User: What are the two sequences here, the target and the nanobody that the edits start from?

Reply: The target is the plasmid stabilization protein from Planctomycetia, possibly one domain of it: MKPTTLHEDAEAELCQALEYYAGQRPGLDGEFRREFEEALKRIRENPLTYAVEDDDGVRYCPLRRFPYTLVYVDLNDCVWVAAMAHQHRRPRYWAIRRPSV
The binder is a nanobody of 122 residues, and its starting sequence is: QVQLQESGGGLVQAGGSLRLSCAVSGSIFSDALVGWYRQAPGKQREFVASITRGGGTFYRDSVKGRFTISRDNAKNTVYLQMNSLKPEDTAVYYCNAFNPFRWDTDGPESYWGQGTQVTVSS

Co-folded model of the target and the binder:
Amino acid sequence: MKPTTLHEDAEAELCQALEYYAGQRPGLDGEFRREFEEALKRIRENPLTYAVEDDDGVRYCPLRRFPYTLVYVDLNDCVWVAAMAHQHRRPRYWAIRRPSV
Amino acid sequence: QVQLQESGGGLVQAGGSLRLSCAVSGSIFSDALVGWYRQAPGKQREFVASITRGGGTFYRDSVKGRFTISRDNAKNTVYLQMNSLKPEDTAVYYCNAFNPFRWDTDGPESYWGQGTQVTVSS
């Protein structure tokens, strides 16, 4: 099972979501984090679980109870997460992001 | 084996300051998302602050402007500078290291320290 890596901006988006849900009610950030971890496990165990929707190799793993999607690419050496995308962000706002070489 | 050790807690008067440290042993520090959480008696653990690999910082609203999180990658240590402390900041403070980049069969690694007590008297 190959490692997952998050783009710096995806990591910031995760932290921003955790901060937001911590401010909404006690424990909600923990629920969000659990769903994020479960989604990350799913794409690590089988990166092909979610189909490529465009011709750029990008796949989308939505969270169940939260309006966020893991935007990821299955690379040779890792599963690369380009974004923790909130459903209200502009489509493909993360498209400029690139994995570290 | 990764271990986290918090230090710097104690008793302080309202309006005072404390600096917490989280020393992370092991090889995963540079890739870890590190955060501080706190838990008061009878309450759920709550997020306080986090810092990304690139130095981006995030805070719960009630501590913004009073607390500062920072990291020293050469020392594998994350700090929480707590200024203008209030009695409601009284809690056990926990460091958490989360590293989704480490490969294993059980999923992402998440580690917690044992906690350091912060008590703010009025």
């Amino acid at each position: 099972m190959k490692p997952t890596t998050l783009h710096e901006d995806a990591e910031a988006e995760l932290c921003q979501a955790l901060e937001y849900y911590a401010g909404q009610r006690p424990g909600l950030d923990g629920e969000f984090r659990r769903e994020f971890e479960e989604a990350l496990k799913r794409i690590r165990e089988n990166p092909l679980t979610y189909a490529v929707e465009d011709d750029d190799g990008v796949r989308y793993c939505p969270l169940r109870r939260f309006p966020y999607t893991l935007v990821y690419v299955d690379l040779n050496d890792c599963v690369w997460v380009a974004a923790m995308a909130h459903q209200h962000r502009r489509p493909r706002y993360w498209a400029i992001r690139r994995p570290s070489v | 084996q990764v271990q986290l050790q918090e230090s710097g807690g104690g008793l302080v008067q309202a309006g005072g300051s404390l600096r917490l440290s989280c020393a992370v042993s092991g090889s995963i520090f540079s890739d870890a998302l590190v955060g501080w959480y706190r838990q008061a008696p009878g309450k759920q653990r709550e997020f306080v602050a986090s810092i990304t690999r690139g130095g981006g910082t995030f805070y719960r609203d009630s501590v913004k402007g009073r607390f500062t999180i920072s990291r020293d990658n050469a020392k594998n240590t994350v700090y929480l500078q707590m200024n203008s402390l209030k009695p409601e900041d009284t809690a056990v403070y926990y460091c958490n290291a989360f590293n989704p980049f480490r490969w294993d069969t059980d999923g992402p690694e998440s580690y917690w320290g044992q906690g350091t007590q912060v008590t703010v008297s009025s």
Residues are numbered sequentially along each chain as shown, not by an antibody scheme.

User: Where on the target is the site, and how far can the answers be trusted?

Reply: The site is mostly helical. One stretch runs from Glu8 to Ala22 and another from Asp29 to Arg44, with Thr4 and Leu6 on a strand beside them. It mixes greasy residues (Leu14, Leu18, Phe36, Leu40) with acids (Glu8, Asp9, Glu11, Glu19, Glu37) and bases (Arg33, Arg44). The structures and the verdicts alike are a prediction model's opinion of the interface; no laboratory has measured them. The starting nanobody, which is the first lead, has no confidently modelled pose.

User: Start with CDR2 of the binder. Comment on whether the double edit Phe58→Leu with Tyr59→Asp favours or disfavours binding to the target.

Reply: It is predicted to disfavour binding, so the starting design stays the current lead. Neither version is placed confidently, so there are no reliable contacts to compare. One possible reason is charge: Asp59 brings a negative charge to a loop facing a target surface rich in acids. Leu58 also gives up an aromatic ring, and the pair cannot show which edit does the harm.

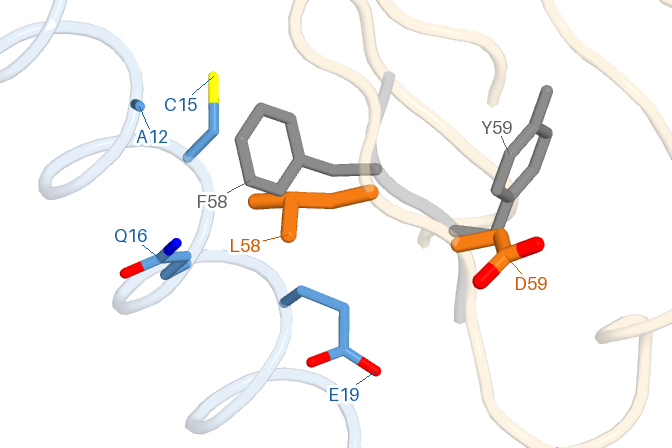
Close-up of Phe58→Leu and Tyr59→Asp near target residues Ala12, Cys15, Gln16 and Glu19, with the old side chains gray, the new ones orange and the target's residues blue. Here and below, any dashes link polar atoms that lie close in one sampled model; only those that persist from model to model count as bonds in the text.

User: Staying in CDR2, is Thr52→Glu together with Arg53→Leu likely to strengthen binding?

Reply: No, the prediction is that this mutant binds more weakly, and the lead is unchanged. Again neither version has a trustworthy pose, so contacts cannot settle the matter. The pair swaps a neutral residue for an acid and a base for a greasy side chain, making the loop more negative. That may suit an acidic surface poorly, though the two edits are not separated.

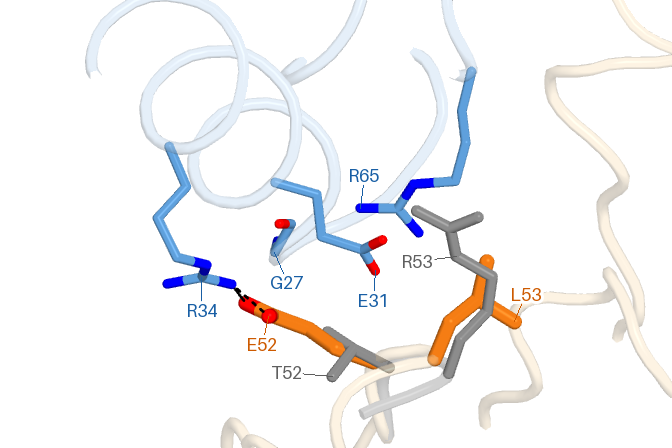
Close-up of Thr52→Glu and Arg53→Leu, with the old binder laid onto the new pose, near target residues Gly27, Glu31, Arg34 and Arg65.

User: My supervisor wants this one checked, in CDR3: is the Glu109→Tyr version a better binder than the current lead?

Reply: Yes, it is predicted to be the better binder, and it becomes the current lead. The starting design offers no dependable contacts for Glu109, and in the new model Tyr109 makes no steady contact with the target either. The gain therefore cannot be credited to a visible new interaction. Losing a negative charge near a site with many acids may be what helps.

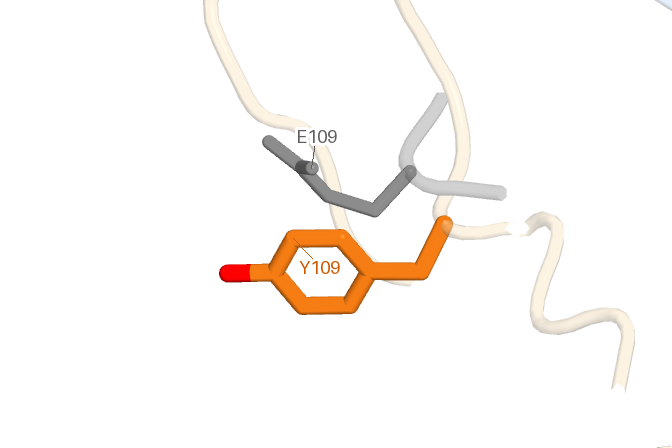
Close-up of Glu109→Tyr, with no target residue close enough to be drawn.

User: In this lead, what does Phe98 do, and might the Phe98→Gly variant be expected to bind the target more poorly?

Reply: Yes, much poorer binding is expected, so the lead keeps Phe98. In the lead, this CDR3 ring lies against the target's Arg33, Phe36 and Glu37. Glycine has no side chain to fill that space, and the mutant loses its confident pose altogether. The likely reason is the loss of a large greasy contact.

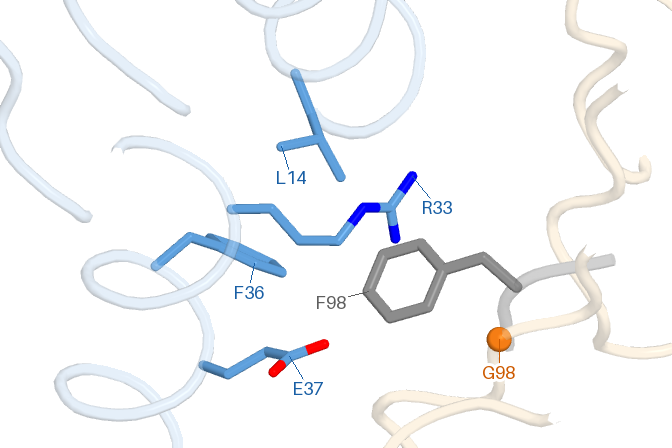
Close-up of Phe98→Gly near target residues Leu14, Arg33, Phe36 and Glu37.

User: Leucine is at least greasy. Does Phe98→Leu leave binding intact?

Reply: No, it is predicted to impair binding badly, and the lead stands. The starting point is the same: Phe98 against the target's Arg33, Phe36 and Glu37. With Leu98, the model again finds no confident pose. Greasiness alone seems not to be enough here; the smaller, non-aromatic side chain probably covers too little of the surface.

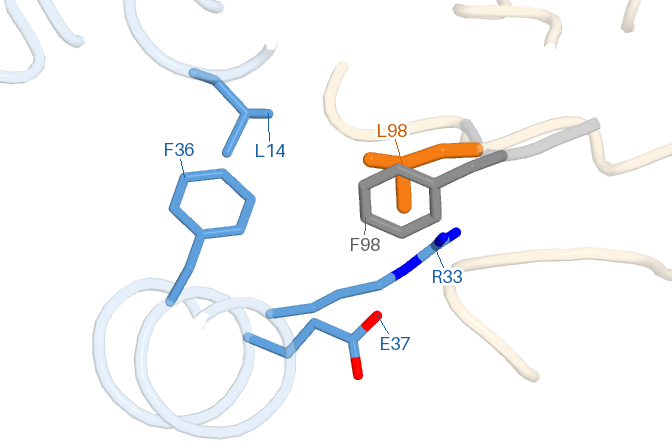
Close-up of Phe98→Leu near target residues Leu14, Arg33, Phe36 and Glu37.

User: Back to position 109, now a tyrosine. Comment on whether Tyr109→Ser favours or disfavours binding to the target.

Reply: It does neither, by the prediction: the mutant ranks about level with the lead, which is kept. Tyr109 has no steady contact with the target, and neither does Ser109. A small polar residue serves as well as a large aromatic one, which fits the idea that what mattered here was removing the glutamate's charge, not adding a ring.

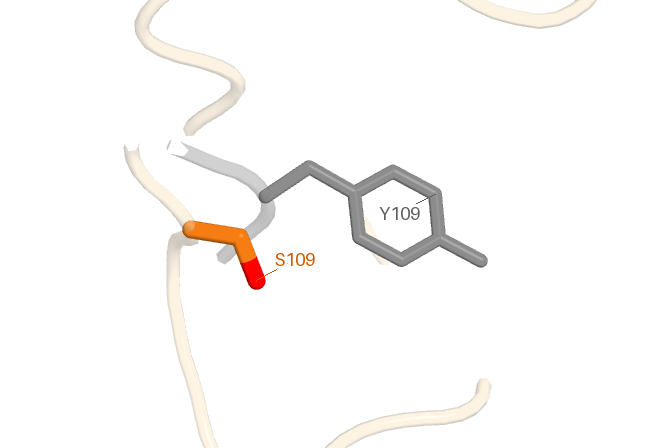
Close-up of Tyr109→Ser, with no target residue close enough to be drawn.

User: Trp103 is also in CDR3. Is Trp103→Arg likely to strengthen binding?

Reply: No, it probably weakens it, according to the prediction, and the lead keeps its tryptophan. Trp103 rests against the target's Lys41 and Arg44, two positively charged residues. Arg103 would bring a third positive charge to the same spot, so repulsion is a reasonable suspect. The mutant has no confident pose to confirm it.

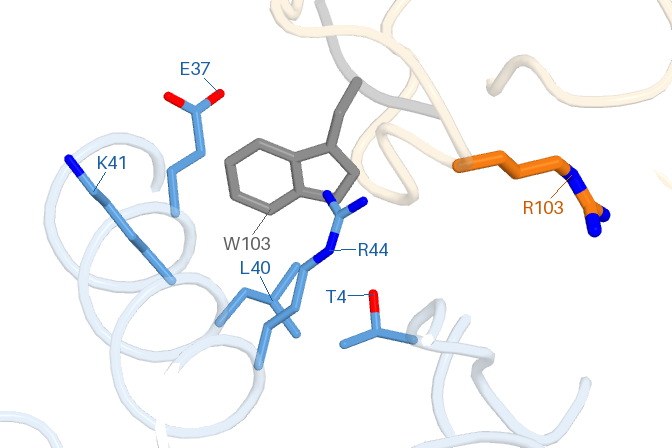
Close-up of Trp103→Arg, with the variant laid onto the earlier design's pose, near target residues Thr4, Glu37, Leu40, Lys41 and Arg44.

User: Another question from my supervisor: with Phe98→Trp, is the binder better than the current lead?

Reply: Yes, it is predicted to be a far better binder, and it takes over as the current lead. Phe98 touches Arg33, Phe36 and Glu37 on the target. Trp98 keeps all three, reaches Leu14 and Leu18 as well, and hydrogen-bonds to Glu37. Its larger aromatic surface, with a polar group to offer, probably suits this mixed pocket. Nearby, Phe101 now meets Phe36 and Leu40 and leaves Thr5, while Tyr59 loses a backbone hydrogen bond to Glu19.

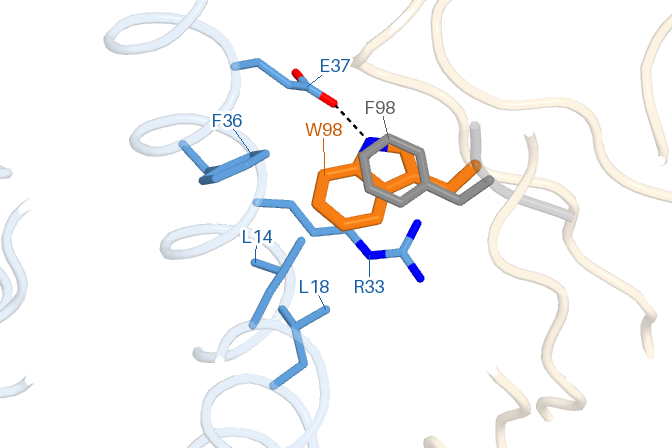
Close-up of Phe98→Trp near target residues Leu14, Leu18, Arg33, Phe36 and Glu37.

User: Might the variant carrying both Gly56→Arg in CDR2 and Trp103→Val in CDR3 be expected to bind the target more poorly?

Reply: No; it should bind better, on the prediction, and both edits are carried forward in the new lead. Gly56 has no steady contact, whereas Arg56 lies along the target's Asp9 and Ala12 and forms a salt bridge with Asp9. Val103 exchanges the tryptophan's contacts with Met1 and Arg44 for one with Pro3. Pro100 also gains a backbone hydrogen bond to Arg44. Opposite charges meeting at Asp9 are a plausible source of the gain, but the edits came together, so neither can claim it.

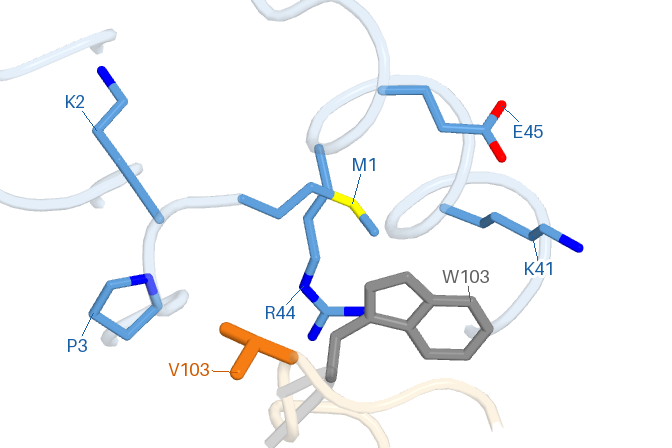
Close-up of Trp103→Val near target residues Met1, Lys2, Pro3, Lys41, Arg44 and Glu45.

User: Does Ser110→Asp, late in CDR3, leave binding intact?

Reply: Yes, essentially untouched, as far as the prediction goes; the lead stays as it is. Ser110 only grazes the target's Arg33. Asp110 forms salt bridges with Arg33 and Arg34, but it also sits close to Glu37, which carries the same charge. Elsewhere, Tyr37 of the binder gains a hydrogen bond to Asp29, and Lys64 loses its salt bridge with Glu19. Gains and losses may simply cancel.

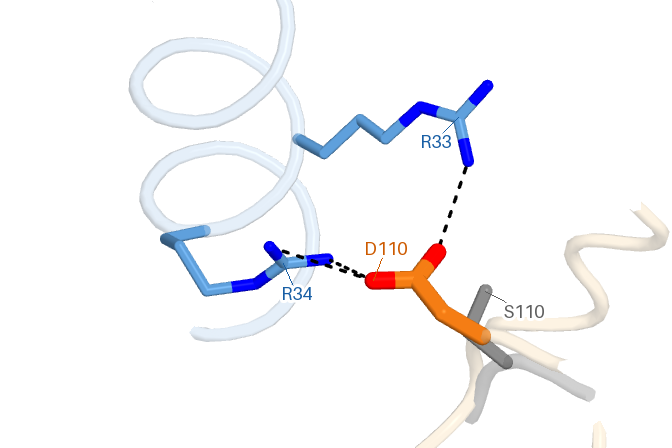
Close-up of Ser110→Asp near target residues Arg33 and Arg34.

User: Comment on whether Phe101→Leu with Asp104→Gly, both in CDR3, favours or disfavours binding to the target.

Reply: It does neither; the mutant is predicted to be about equal to the lead, which remains. Phe101 sits against the target's Leu6, Phe36 and Leu40. Leu101 shifts to Thr4, Thr5 and Leu6 and gains a backbone hydrogen bond to Arg44, while Pro100 loses its own. Asp104 has no steady contact, and Gly104 merely brushes Met1. Val103 picks up Glu37 and Lys41 as Tyr109 leaves Glu37. The loop probably makes up for the smaller side chain by resettling.

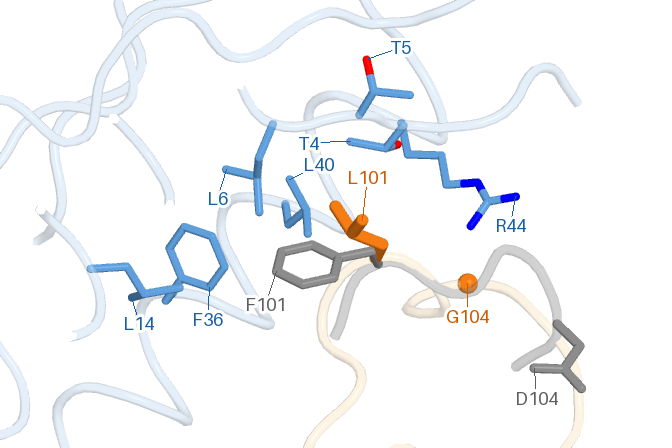
Close-up of Phe101→Leu and Asp104→Gly near target residues Thr4, Thr5, Leu6, Leu14, Phe36, Leu40 and Arg44.

User: Is Phe101→Leu paired with Gly54→Ala in CDR2 likely to strengthen binding?

Reply: No, it is probably neutral by the prediction, so the lead is unchanged. Leu101 trades the target's Phe36 and Leu40 for Thr4 and keeps Leu6. Gly54 has no steady contact, while Ala54 touches Glu8. Leucine is still greasy, which may be enough at position 101, but a small benefit from Ala54 could be hiding a small cost.

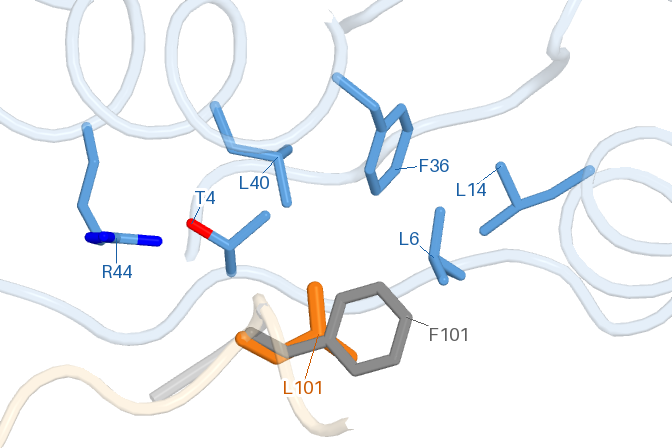
Close-up of Phe101→Leu near target residues Thr4, Leu6, Leu14, Phe36, Leu40 and Arg44.

User: For my supervisor again: is the mutant with Asp104→Gly alone a better binder than the current lead?

Reply: No, the two are predicted to be on par, and the lead keeps Asp104. Neither Asp104 nor Gly104 has a steady contact with the target, so a neutral result is unsurprising. The one change noted is elsewhere: Leu33 in CDR1 now reaches the target's Leu14, with no clear benefit.

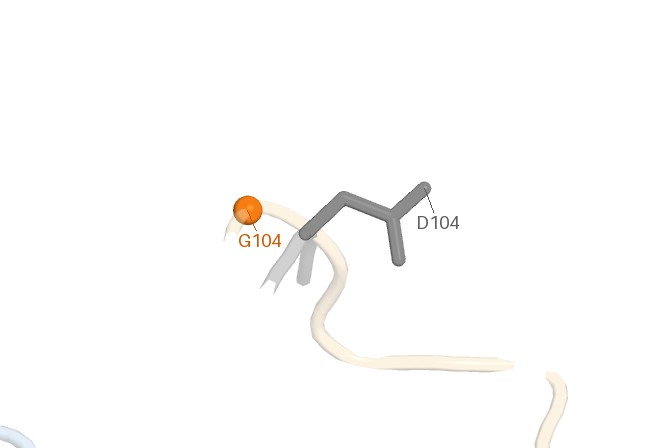
Close-up of Asp104→Gly, with no target residue close enough to be drawn.

User: Might the variant with only Gly54→Ala be expected to bind the target more poorly?

Reply: No; binding should be similar, the prediction says, and the lead holds. Gly54 makes no steady contact, and Ala54 adds a small one with the target's Glu8. A single methyl group beside a charged residue probably has little to offer.

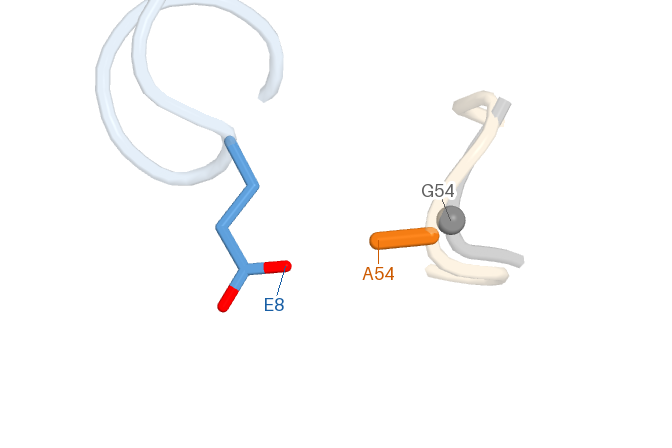
Close-up of Gly54→Ala near target residue Glu8.

User: Does the pair Tyr59→Ser in CDR2 and Asn96→Asp in CDR3 leave binding intact?

Reply: Yes, it is predicted to be essentially unchanged, and the lead is retained. Tyr59 makes only a marginal contact with the target's Glu19; Ser59 makes a backbone hydrogen bond to it. Asn96 hydrogen-bonds to Arg33, and Asp96 replaces that with a salt bridge. Val103 also gains contact with Arg44. Arg33 probably accepts either a polar or an acidic partner, though the pairing could mask small opposing effects.

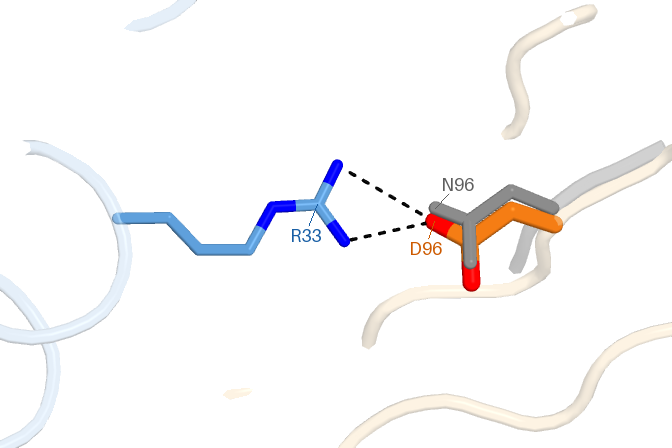
Close-up of Asn96→Asp near target residue Arg33.

User: Pro100 sits between Trp98 and Val103 in CDR3. Comment on whether Pro100→Gln favours or disfavours binding to the target.

Reply: It strongly disfavours binding, the model predicts, so Pro100 stays in the lead. Pro100 lies against the target's Phe36 and Leu40 and makes a backbone hydrogen bond to Arg44. Gln100 keeps only faint contacts, with Thr4, Leu6, Glu11 and Leu40. Phe101 also loses Phe36 and Leu40, and Thr52 loses Cys15. New contacts from Arg53 to the backbone of Leu6 and from Val103 to Arg44 do not make up for this. A polar side chain is probably a poor match for this greasy patch.

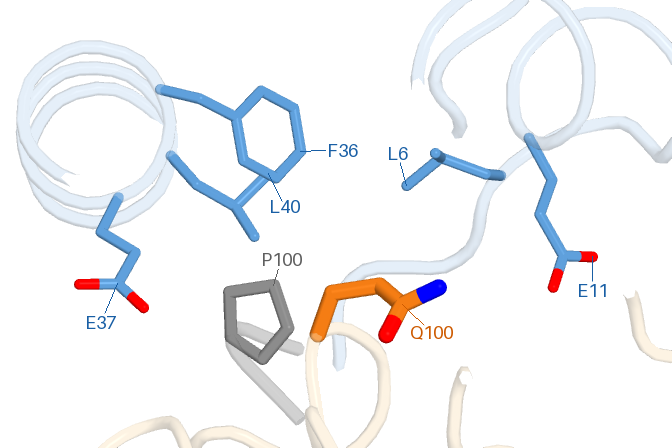
Close-up of Pro100→Gln near target residues Leu6, Glu11, Phe36, Glu37 and Leu40.

User: Which design is best overall, and how does it differ from the start?

Reply: The best is the lead carrying Gly56→Arg, Phe98→Trp, Trp103→Val and Glu109→Tyr. It is predicted to be far better than the starting design, with a confidently modelled interface: QVQLQESGGGLVQAGGSLRLSCAVSGSIFSDALVGWYRQAPGKQREFVASITRGGRTFYRDSVKGRFTISRDNAKNTVYLQMNSLKPEDTAVYYCNAWNPFRVDTDGPYSYWGQGTQVTVSS

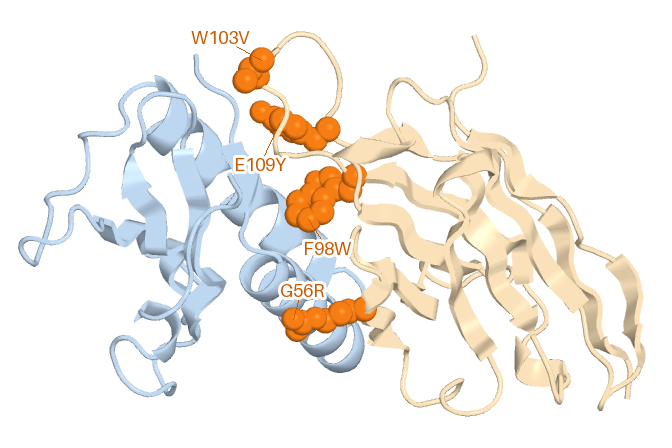
The whole final complex, with the target pale blue, the binder pale orange and the side chains that differ from the start shown as orange spheres.

User: So what does this target want from a binder?

Reply: The predictions favor a large aromatic side chain at position 98, set among the target's Leu14, Leu18, Arg33, Phe36 and Glu37. Tryptophan beats phenylalanine there, while leucine and glycine fail. They also favor keeping Pro100 against Phe36 and Leu40. Position 101 wants something greasy: phenylalanine serves, and leucine seems tolerated, though it was only tried alongside other edits.

On the acidic side of the site, basic residues look useful. In the final model Arg56 pairs with Asp9, Arg53 with Glu11 and Lys64 with Glu19. The support is partial, since Arg56 arrived with Val103 and Arg53 was only replaced along with Thr52. Near Arg33, position 96 can probably be polar or acidic.

What to avoid follows from charge. Arginine at 103 faces Lys41 and Arg44 and is disfavoured, while tryptophan and valine are both workable. Glutamate at 109 is worse than tyrosine or serine. In CDR2, the Leu58 and Asp59 pair is best avoided; Ser59 seems tolerated, so the fault may lie with Leu58 or with the acid. Positions 54, 104 and 110 appear forgiving in the changes tried, so the predictions give little reason to spend effort there.